# Mutating a nanobody against glutamyl-tRNA amidotransferase

The target is glutamyl-tRNA amidotransferase from a Chloroflexota bacterium.

Target sequence: MTLMQRIEAAMREAMKARDERRTQTLRMAIAAAQNRRIELRRDLTDDDVVEIVGKQVKQRRESEELFRTGARPELAEREAAEAAILGEFLPEPLAADEIERLVRAAIVDTGAAGPADLGRVMGRVAPQVRGRADGRALSELVRTLLSERGSSG

Starting nanobody, numbered sequentially along the chain: QVQLQESGGGSVQAGGSLTLSCAASGYTSSSYVIGWFRQAPGKENEGVAAILISDGRTTYADSVKGRFTISRDNAKDTVYLRMNSLKPEDTAIYYCASKEILYNGIVDGFYWGQGTQVTVSS

A model of the two together, with the target as the first chain:
């Protein structure tokens, strides 16, 4: 069963259970996946679906923090609940220390010496963390660690 | 490194207006919430207003809605809090704060300014 099939089945079960929040949340994810399939002009792989769902989770976490910072906790709780529903379909996110360990290993494995080597390090580590870490945050960590390495003679 | 510097605090009579500024620099992502908190003497911190940088959405605490406006100058890395119809209960130290939102809601980088005093006399 593909990841997309699992999401679709979960939405149908939520409809039967009259779970309105779960149904609406999953319907939005399915719509985003359908739009992406049209853009790509090919069927989606499970990796494609993980990327789409991961973006949906991030958007809800952004809204959650907006509402918490602006003292709207009831709205923040709604966003958190939707993010949790979508998160059921993602692999478990990596802890910050595990991401750092993987990045440091990739720097060693590629022989990277400084910031000019960012692309090579990213090419090594990005596949290992797909769907489990933010790509921009990963890139920034790699850049930071390469700057530290480049300062040593 | 993200740096936040507040300015624009001061003393004003009730019914008056002030605009606070938060100069924000060092961001490397577009997924930030920047907002204002305040702490009155003897009270807990409370959120006042926030803006999500990625799409410009704003939200406000009920106690300030309709009186305060948060905005961002896209040509400058500055977030403003325009405070109108000020009341003595708005007296507090106002802090600019920001958070970066990562994948799955992990917050990386929680930054806090030094604060600026706002005093509203009756």
């Amino acid at each position: 069963m593909t990841l997309m099939q699992r999401i679709e089945a979960a939405m149908r079960e939520a409809m039967k259970a009259r779970d309105e929040r779960r149904t609406q949340t999953l319907r939005m994810a399915i719509a985003a996946a359908q739009n992406r399939r049209i853009e790509l002009r090919r069927d989606l792989t499970d990796d494609d679906v993980v990327e789409i769902v991961g973006k949906q989770v991030k958007q809800r976490r952004e809204s959650e923090e907006l509402f918490r910072t602006g003292a709207r906790p009831e709205l923040a709780e709604r966003e958190a609940a939707e993010a949790a529903i979508l998160g059921e379909f993602l692999p478990e996110p990596l802890a910050a220390d595990e991401i750092e360990r993987l990045v440091r290993a990739a720097i060693v494995d590629t022989g990277a010496a400084g910031p000019a080597d960012l692309g090579r390090v990213m090419g090594r580590v990005a596949p290992q963390v797909r769907g489990r870490a933010d790509g921009r945050a990963l890139s920034e960590l790699v850049r930071t660690l390469l700057s530290e390495r480049g300062s040593s003679g | 490194q993200v740096q936040l510097q507040e300015s624009g605090g001061g003393s004003v009579q009730a019914g008056g207006s002030l605009t606070l500024s938060c100069a924000a620099s060092g961001y490397t992502s577009s997924s930030y919430v920047i907002g204002w908190f305040r702490q009155a003497p003897g009270k807990e911190n409370e959120g006042v207003a926030a803006i999500l940088i990625s799409d410009g959405r704003t939200t406000y605490a009920d106690s300030v809605k309709g009186r305060f406006t948060i905005s961002r100058d896209n040509a400058k890395d500055t977030v403003y809090l325009r405070m109108n119809s000020l009341k003595p209960e708005d007296t507090a130290i106002y802090y600019c704060a920001s958070k970066e939102i990562l994948y799955n809601g992990i917050v990386d980088g929680f930054y806090w300014g030094q604060g600026t005093q706002v005093t509203v006399s009756s």

All structures and binding effects described here are computed predictions, not measurements.

Trial 1. Val33Arg/Tyr103Lys puts positive charges into the nanobody's CDR1 and CDR3 loops. The starting design has no reliable docking position, so the old residues' contacts are unknown. The modeling suggests that this pair loosens binding. The variant cannot be placed reliably either, leaving no structural explanation, and the starting design remains the running best.

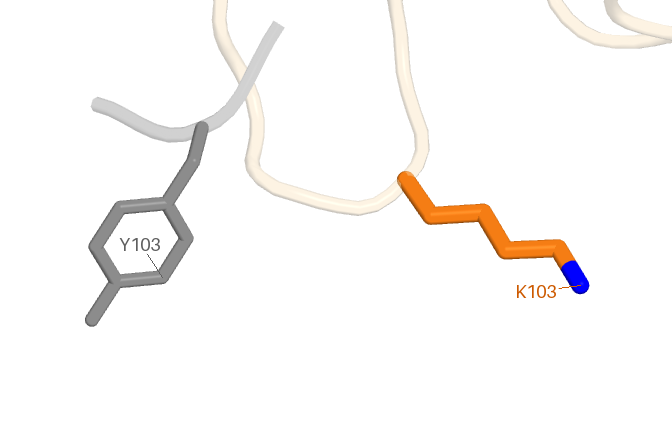
Tyr103Lys, with the old binder overlaid on the new pose: the old side chain is gray, the new one orange, and target residues, blue in other close-ups, are too distant to appear. Dashes in these pictures mark polar contacts in a single prediction; a bond that most other predictions lack is treated as absent in the text.

Trial 2. Phe110Arg replaces a CDR3 aromatic ring, whose contacts are also unknown, with a long basic side chain. The predicted result is a large improvement. The nanobody now settles into a definite pose, with Arg110 forming a salt bridge to Glu65 on a target helix. That charge pair probably helps anchor the loop, and the mutation is carried forward.

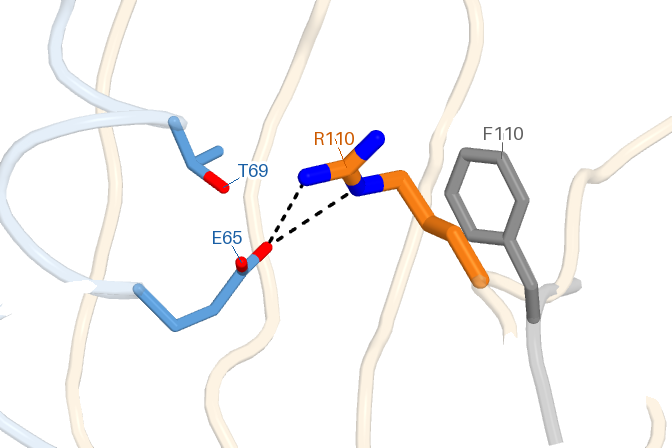
Phe110Arg with target Glu65 and Thr69.

Trial 3. Lys99Asn/Asp108Tyr removes two CDR3 charges. Lys99 lies against target Glu65 and forms a salt bridge to it, while Asp108 has no lasting target contact. With both mutations in place, predicted binding falls sharply. Asn99 still touches Glu65 but cannot pair with its charge, and contacts elsewhere rearrange. The lost bridge may contribute, though the two mutations cannot be judged separately.

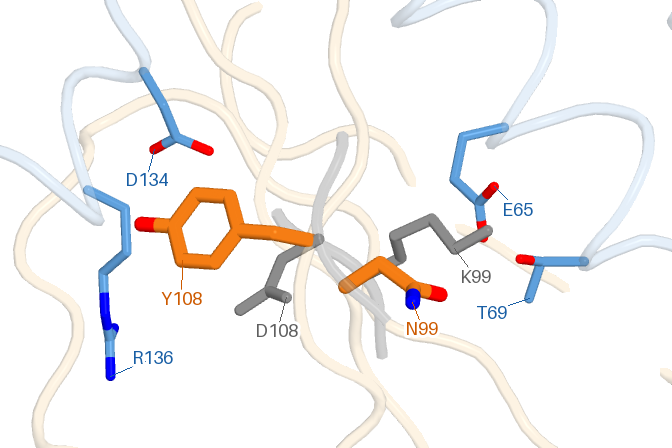
Lys99Asn/Asp108Tyr with target Glu65, Thr69, Asp134 and Arg136.

Trial 4. Lys99Tyr/Ile101Lys changes the same lysine along with CDR3's Ile101, which rests against target Lys58, Arg61 and Glu62. The pair is predicted to be strongly unfavorable for binding. No dependable pose remains. Plausibly, it is costly to give up a salt bridge while placing a positive charge near two basic target residues.

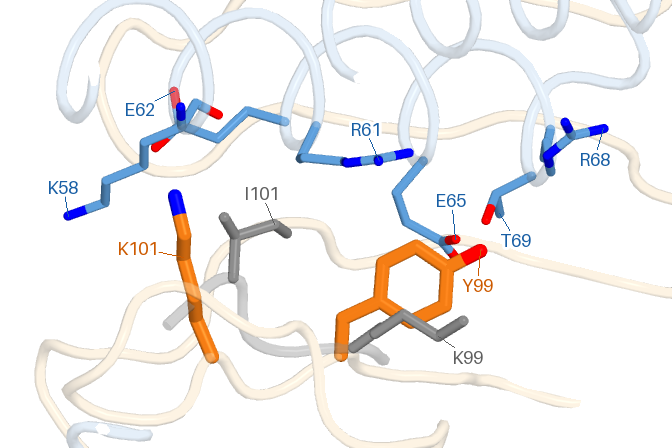
Lys99Tyr/Ile101Lys overlaid on the earlier pose, with target Lys58, Arg61, Glu62 and Glu65.

Trial 5. Asn104Asp alters a CDR3 residue that touches target Leu90 and hydrogen-bonds to the backbone of target Gly131. This swap impairs predicted binding. Asp104 only grazes target Val57, Pro93 and Gly131. Aspartate is about the size of asparagine but lacks its hydrogen-bond donor, which may be what holds this target loop.

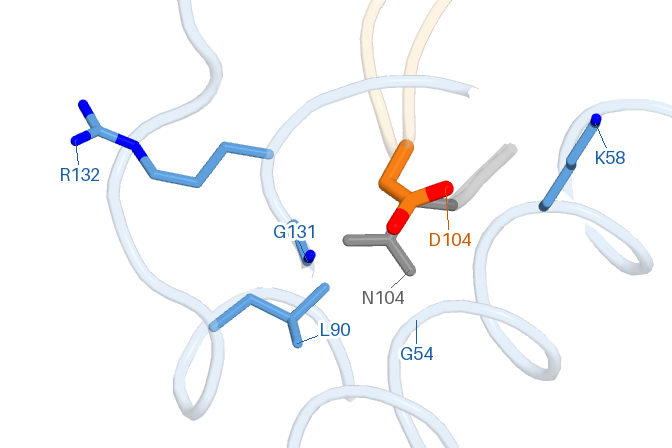
Asn104Asp with target Leu90, Gly131 and Arg132.

Trial 6. Tyr103Gly/Asn104Tyr effectively moves a tyrosine one step along CDR3. Tyr103 leans on target Gly131, the residue to which Asn104 hydrogen-bonds. The modeled complex suggests that binding is about the same as for the running best, which is retained. Gly103 makes little contact, but Tyr104 spreads over target Gly54, Leu90 and Gly131 through Asp134, hydrogen-bonding to the Ala133 backbone. These gains may offset what the old pair provided.

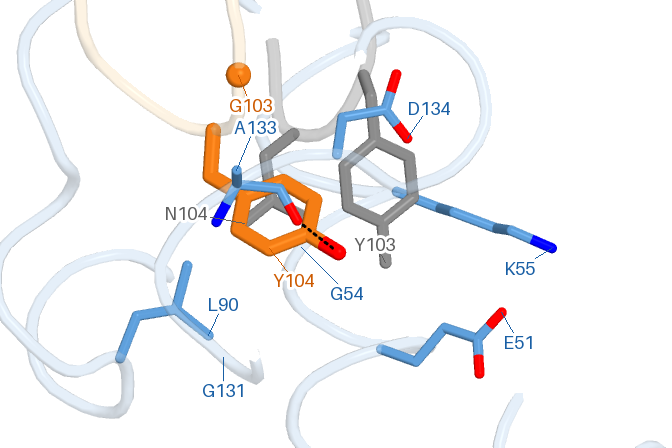
Tyr103Gly/Asn104Tyr with target Gly54, Leu90, Gly131, Ala133 and Asp134.

Trial 7. Ser31Glu/Gly105Ile replaces a CDR1 serine that hydrogen-bonds to target Glu62 and a CDR3 glycine that skims target Val57, Lys58 and Arg61. The prediction is a large setback. The nanobody no longer docks convincingly. Glu31 could repel Glu62, and a branched isoleucine could restrict the shape of CDR3, but neither effect is isolated.

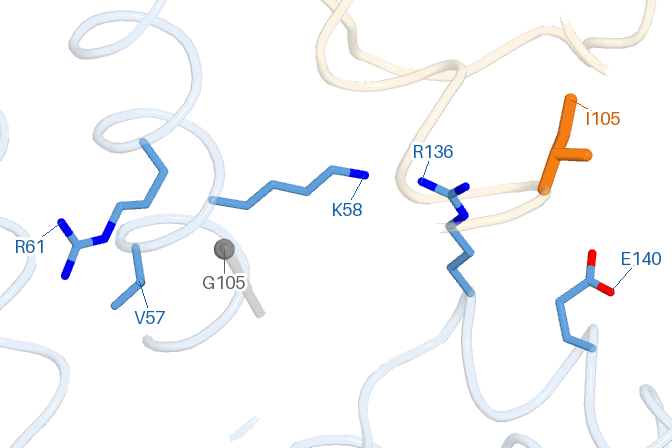
Gly105Ile overlaid on the earlier pose, with target Val57, Lys58 and Arg61.

Trial 8. Ser30Gln/Val107Ser changes CDR1's Ser30, which has no stable target contact, and CDR3's Val107, which just brushes target Arg61. With these in place, predicted binding rises. Neither new side chain touches the target consistently, so the contacts do not explain the gain. Both join Arg110 in the running best.

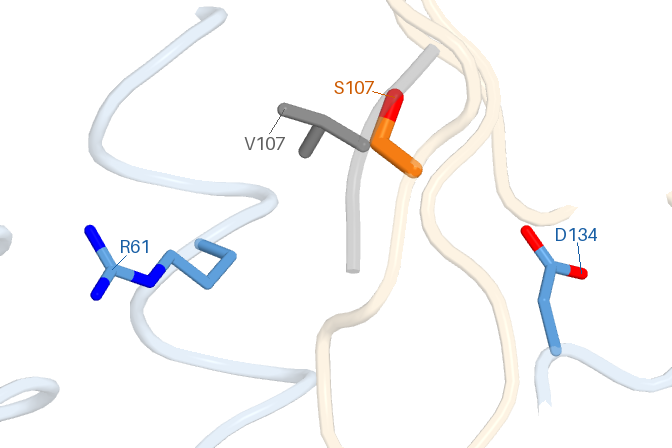
Val107Ser with target Arg61 and Asp134.

Trial 9. Gly105Arg/Gly109Glu gives charged side chains to two CDR3 glycines. Gly105 lightly touches target Gly54, Val57, Lys58 and Arg61, while Gly109 has no regular partner on the target. The pair is roughly neutral for predicted binding and is not kept. Arg105 merely grazes Arg61, and Glu109 finds no partner. Elsewhere, binder Lys99 loses its salt bridge while binder Ser54 gains a hydrogen bond to target Glu62, among several shifts that may cancel out.

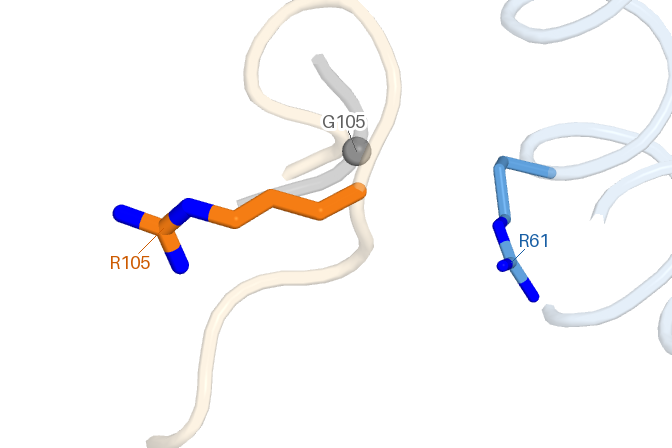
Gly105Arg with target Arg61, the old binder overlaid on the new pose.

Trial 10. Thr58Tyr/Asn104Val enlarges a CDR2 residue at the edge of target Leu66 and replaces the asparagine bonded to target Gly131. In the model, the combination impairs binding. Tyr58 still hardly reaches Leu66, and binder Arg57 stops packing there. Val104 sits against target Pro93, Arg132 and Ala133 without the hydrogen bond. Either loss could matter.

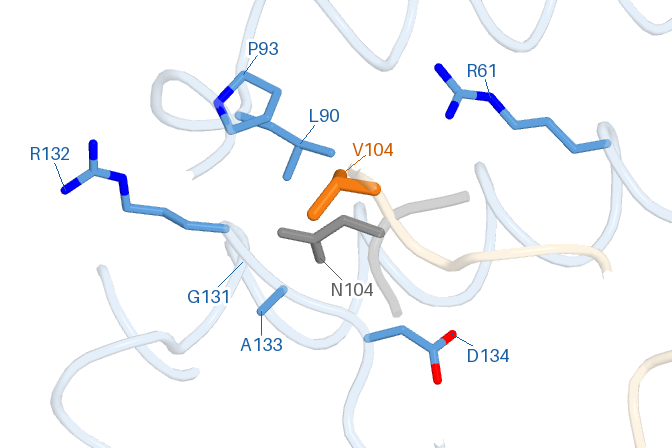
Asn104Val with target Leu90, Pro93 and Gly131 through Asp134, the old binder overlaid on the new pose.

Trial 11. Arg57Met/Glu100Trp makes two charged residues hydrophobic. CDR2's Arg57 hydrogen-bonds to target Ser63 and lies along target Leu66, while CDR3's Glu100 forms a salt bridge with target Arg136. The modeling suggests that binding loosens greatly. The pose becomes uncertain, perhaps because polar anchors on two separate target helices disappear together.

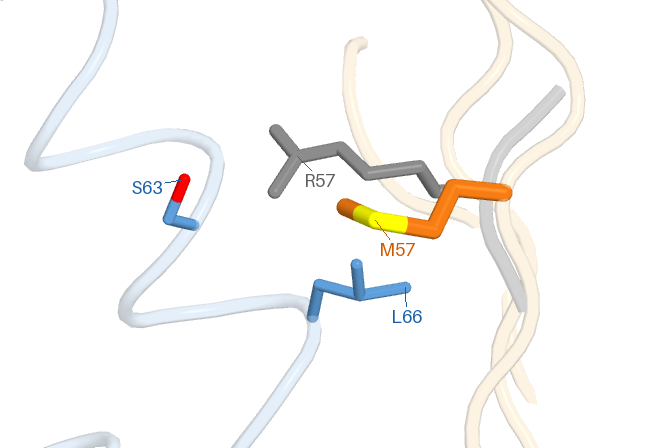
Arg57Met overlaid on the earlier pose, with target Ser63 and Leu66.

Trial 12. Asn104Val now comes alone, replacing the amide that contacts target Leu90 and Gly131. The computed outcome is a setback. Val104 again meets target Pro93, Arg132 and Ala133, but the pose shifts and binder Ile106 leaves target Asp134. As with aspartate, the likely problem is a side chain that cannot donate a hydrogen bond to the target backbone.

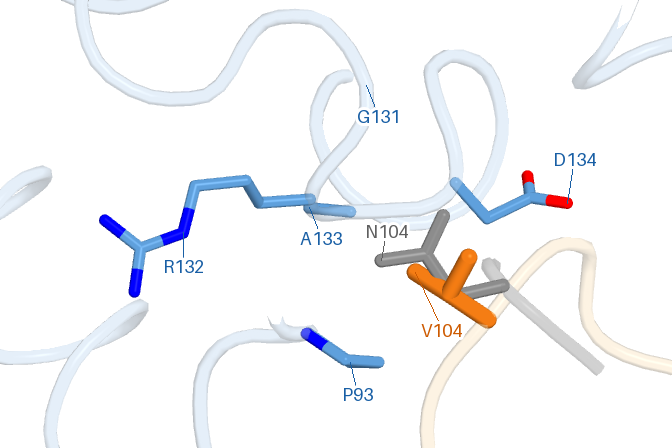
Asn104Val with target Pro93 and Gly131 through Asp134, the old binder overlaid on the new pose.

Trial 13. Leu102Ile/Asn104Val combines that valine with a change to CDR3's Leu102, which nestles against target Asp134 and Arg136. With both in place, predicted binding falls. Ile102 only brushes target Arg61 and Asp134, and binder Lys99 loses its salt bridge. Val104 touches target Pro93 and Gly131 through Ala133, but packing again seems a poor substitute for the hydrogen bond.

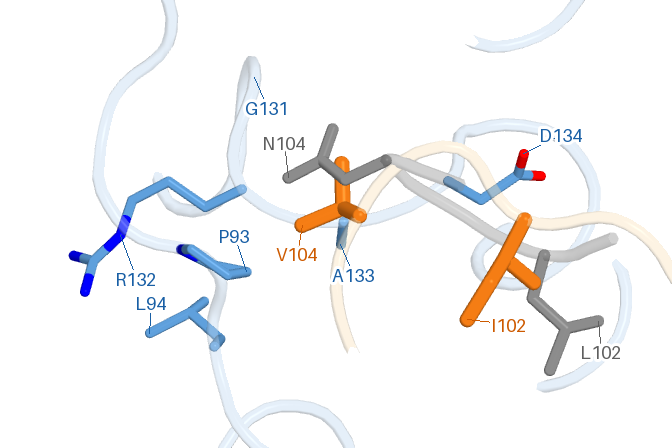
Leu102Ile/Asn104Val with target Pro93, Leu94 and Gly131 through Asp134, the old binder overlaid on the new pose.

Trial 14. Glu100Asp/Tyr111Gln changes two CDR3 neighbors of target Arg136: Glu100 forms a salt bridge with it, and Tyr111 touches it lightly. The pair is unfavorable for predicted binding. Neither replacement holds a target contact. Aspartate keeps the charge but is one carbon shorter, so it probably cannot reach, although losing the tyrosine may also count.

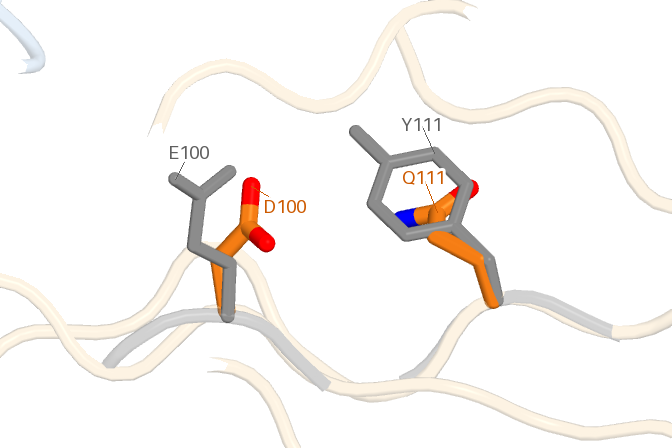
Glu100Asp/Tyr111Gln, the old binder overlaid on the new pose, with no target residue near enough to draw.

Trial 15. Thr59Glu/Ile106Arg introduces two charges. CDR2's Thr59 rests on target Gly70 and Arg72, and CDR3's Ile106 on target Asp134. Together the mutations improve predicted binding, and both are kept. Glu59 forms a salt bridge with Arg72 and lies against target Leu66 and Phe67. Arg106 meets target Pro93, while binder Tyr103 extends its contact across target Arg132 through Asp134. The new bridge and the wider packing are both plausible causes.

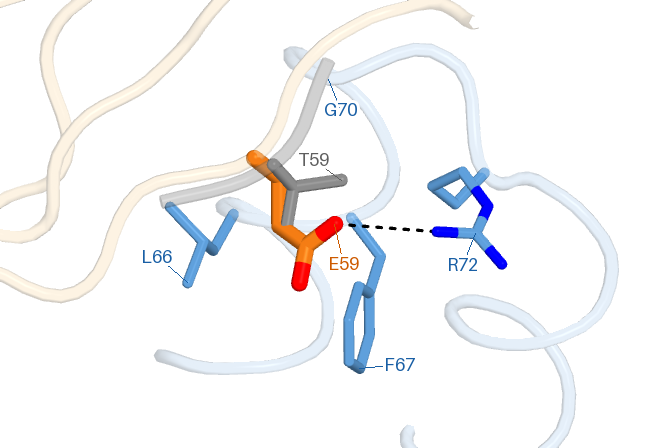
Thr59Glu with target Leu66, Phe67, Gly70 and Arg72.

The best design overall carries Ser30Gln/Thr59Glu/Ile106Arg/Val107Ser/Phe110Arg. It has a confidently modeled interface and is predicted to bind far better than the starting nanobody.

Final sequence: QVQLQESGGGSVQAGGSLTLSCAASGYTSQSYVIGWFRQAPGKENEGVAAILISDGRTEYADSVKGRFTISRDNAKDTVYLRMNSLKPEDTAIYYCASKEILYNGRSDGRYWGQGTQVTVSS

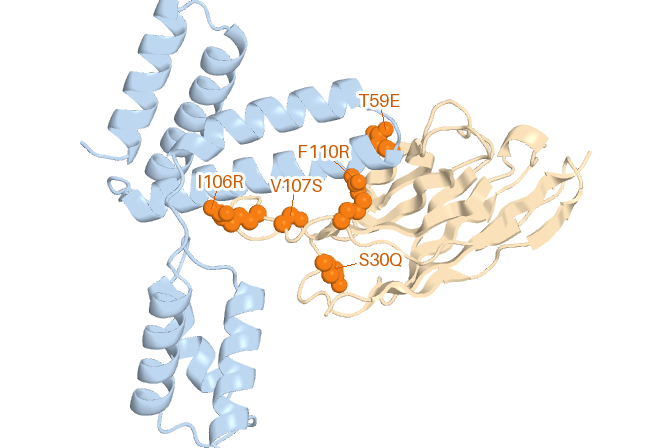
The final complex, with the target in pale blue, the binder in pale orange and side chains that differ from the start as orange spheres.

For this target, the predictions favor a binder that matches the charges along the helix containing Glu65. The clearest case is arginine at binder position 110, which joins Lys99 in pairing with that glutamate. Along the same helix, they favor a hydrophobic Ile101, a small hydrogen-bonding Ser31 facing target Glu62, and Arg57 reaching target Ser63. Nonpolar binder residues Val33, Phe37 and Ala50 cover the patch around target Leu66 and Thr69.

Beyond that helix, they favor glutamates at binder positions 59 and 100, long enough to reach target Arg72 and Arg136. The target loop around Gly131 appears to suit an aromatic ring and a hydrogen-bond donor, supplied here by binder Tyr103 and Asn104, with Arg106 resting on target Pro93.

The predictions argue most directly against aspartate or valine at binder position 104. They also discourage removing the charges at 57, 99 or 100, shortening Glu100, or placing like charges opposite the target at 31 and 101, though that advice rests on paired mutations and is less certain.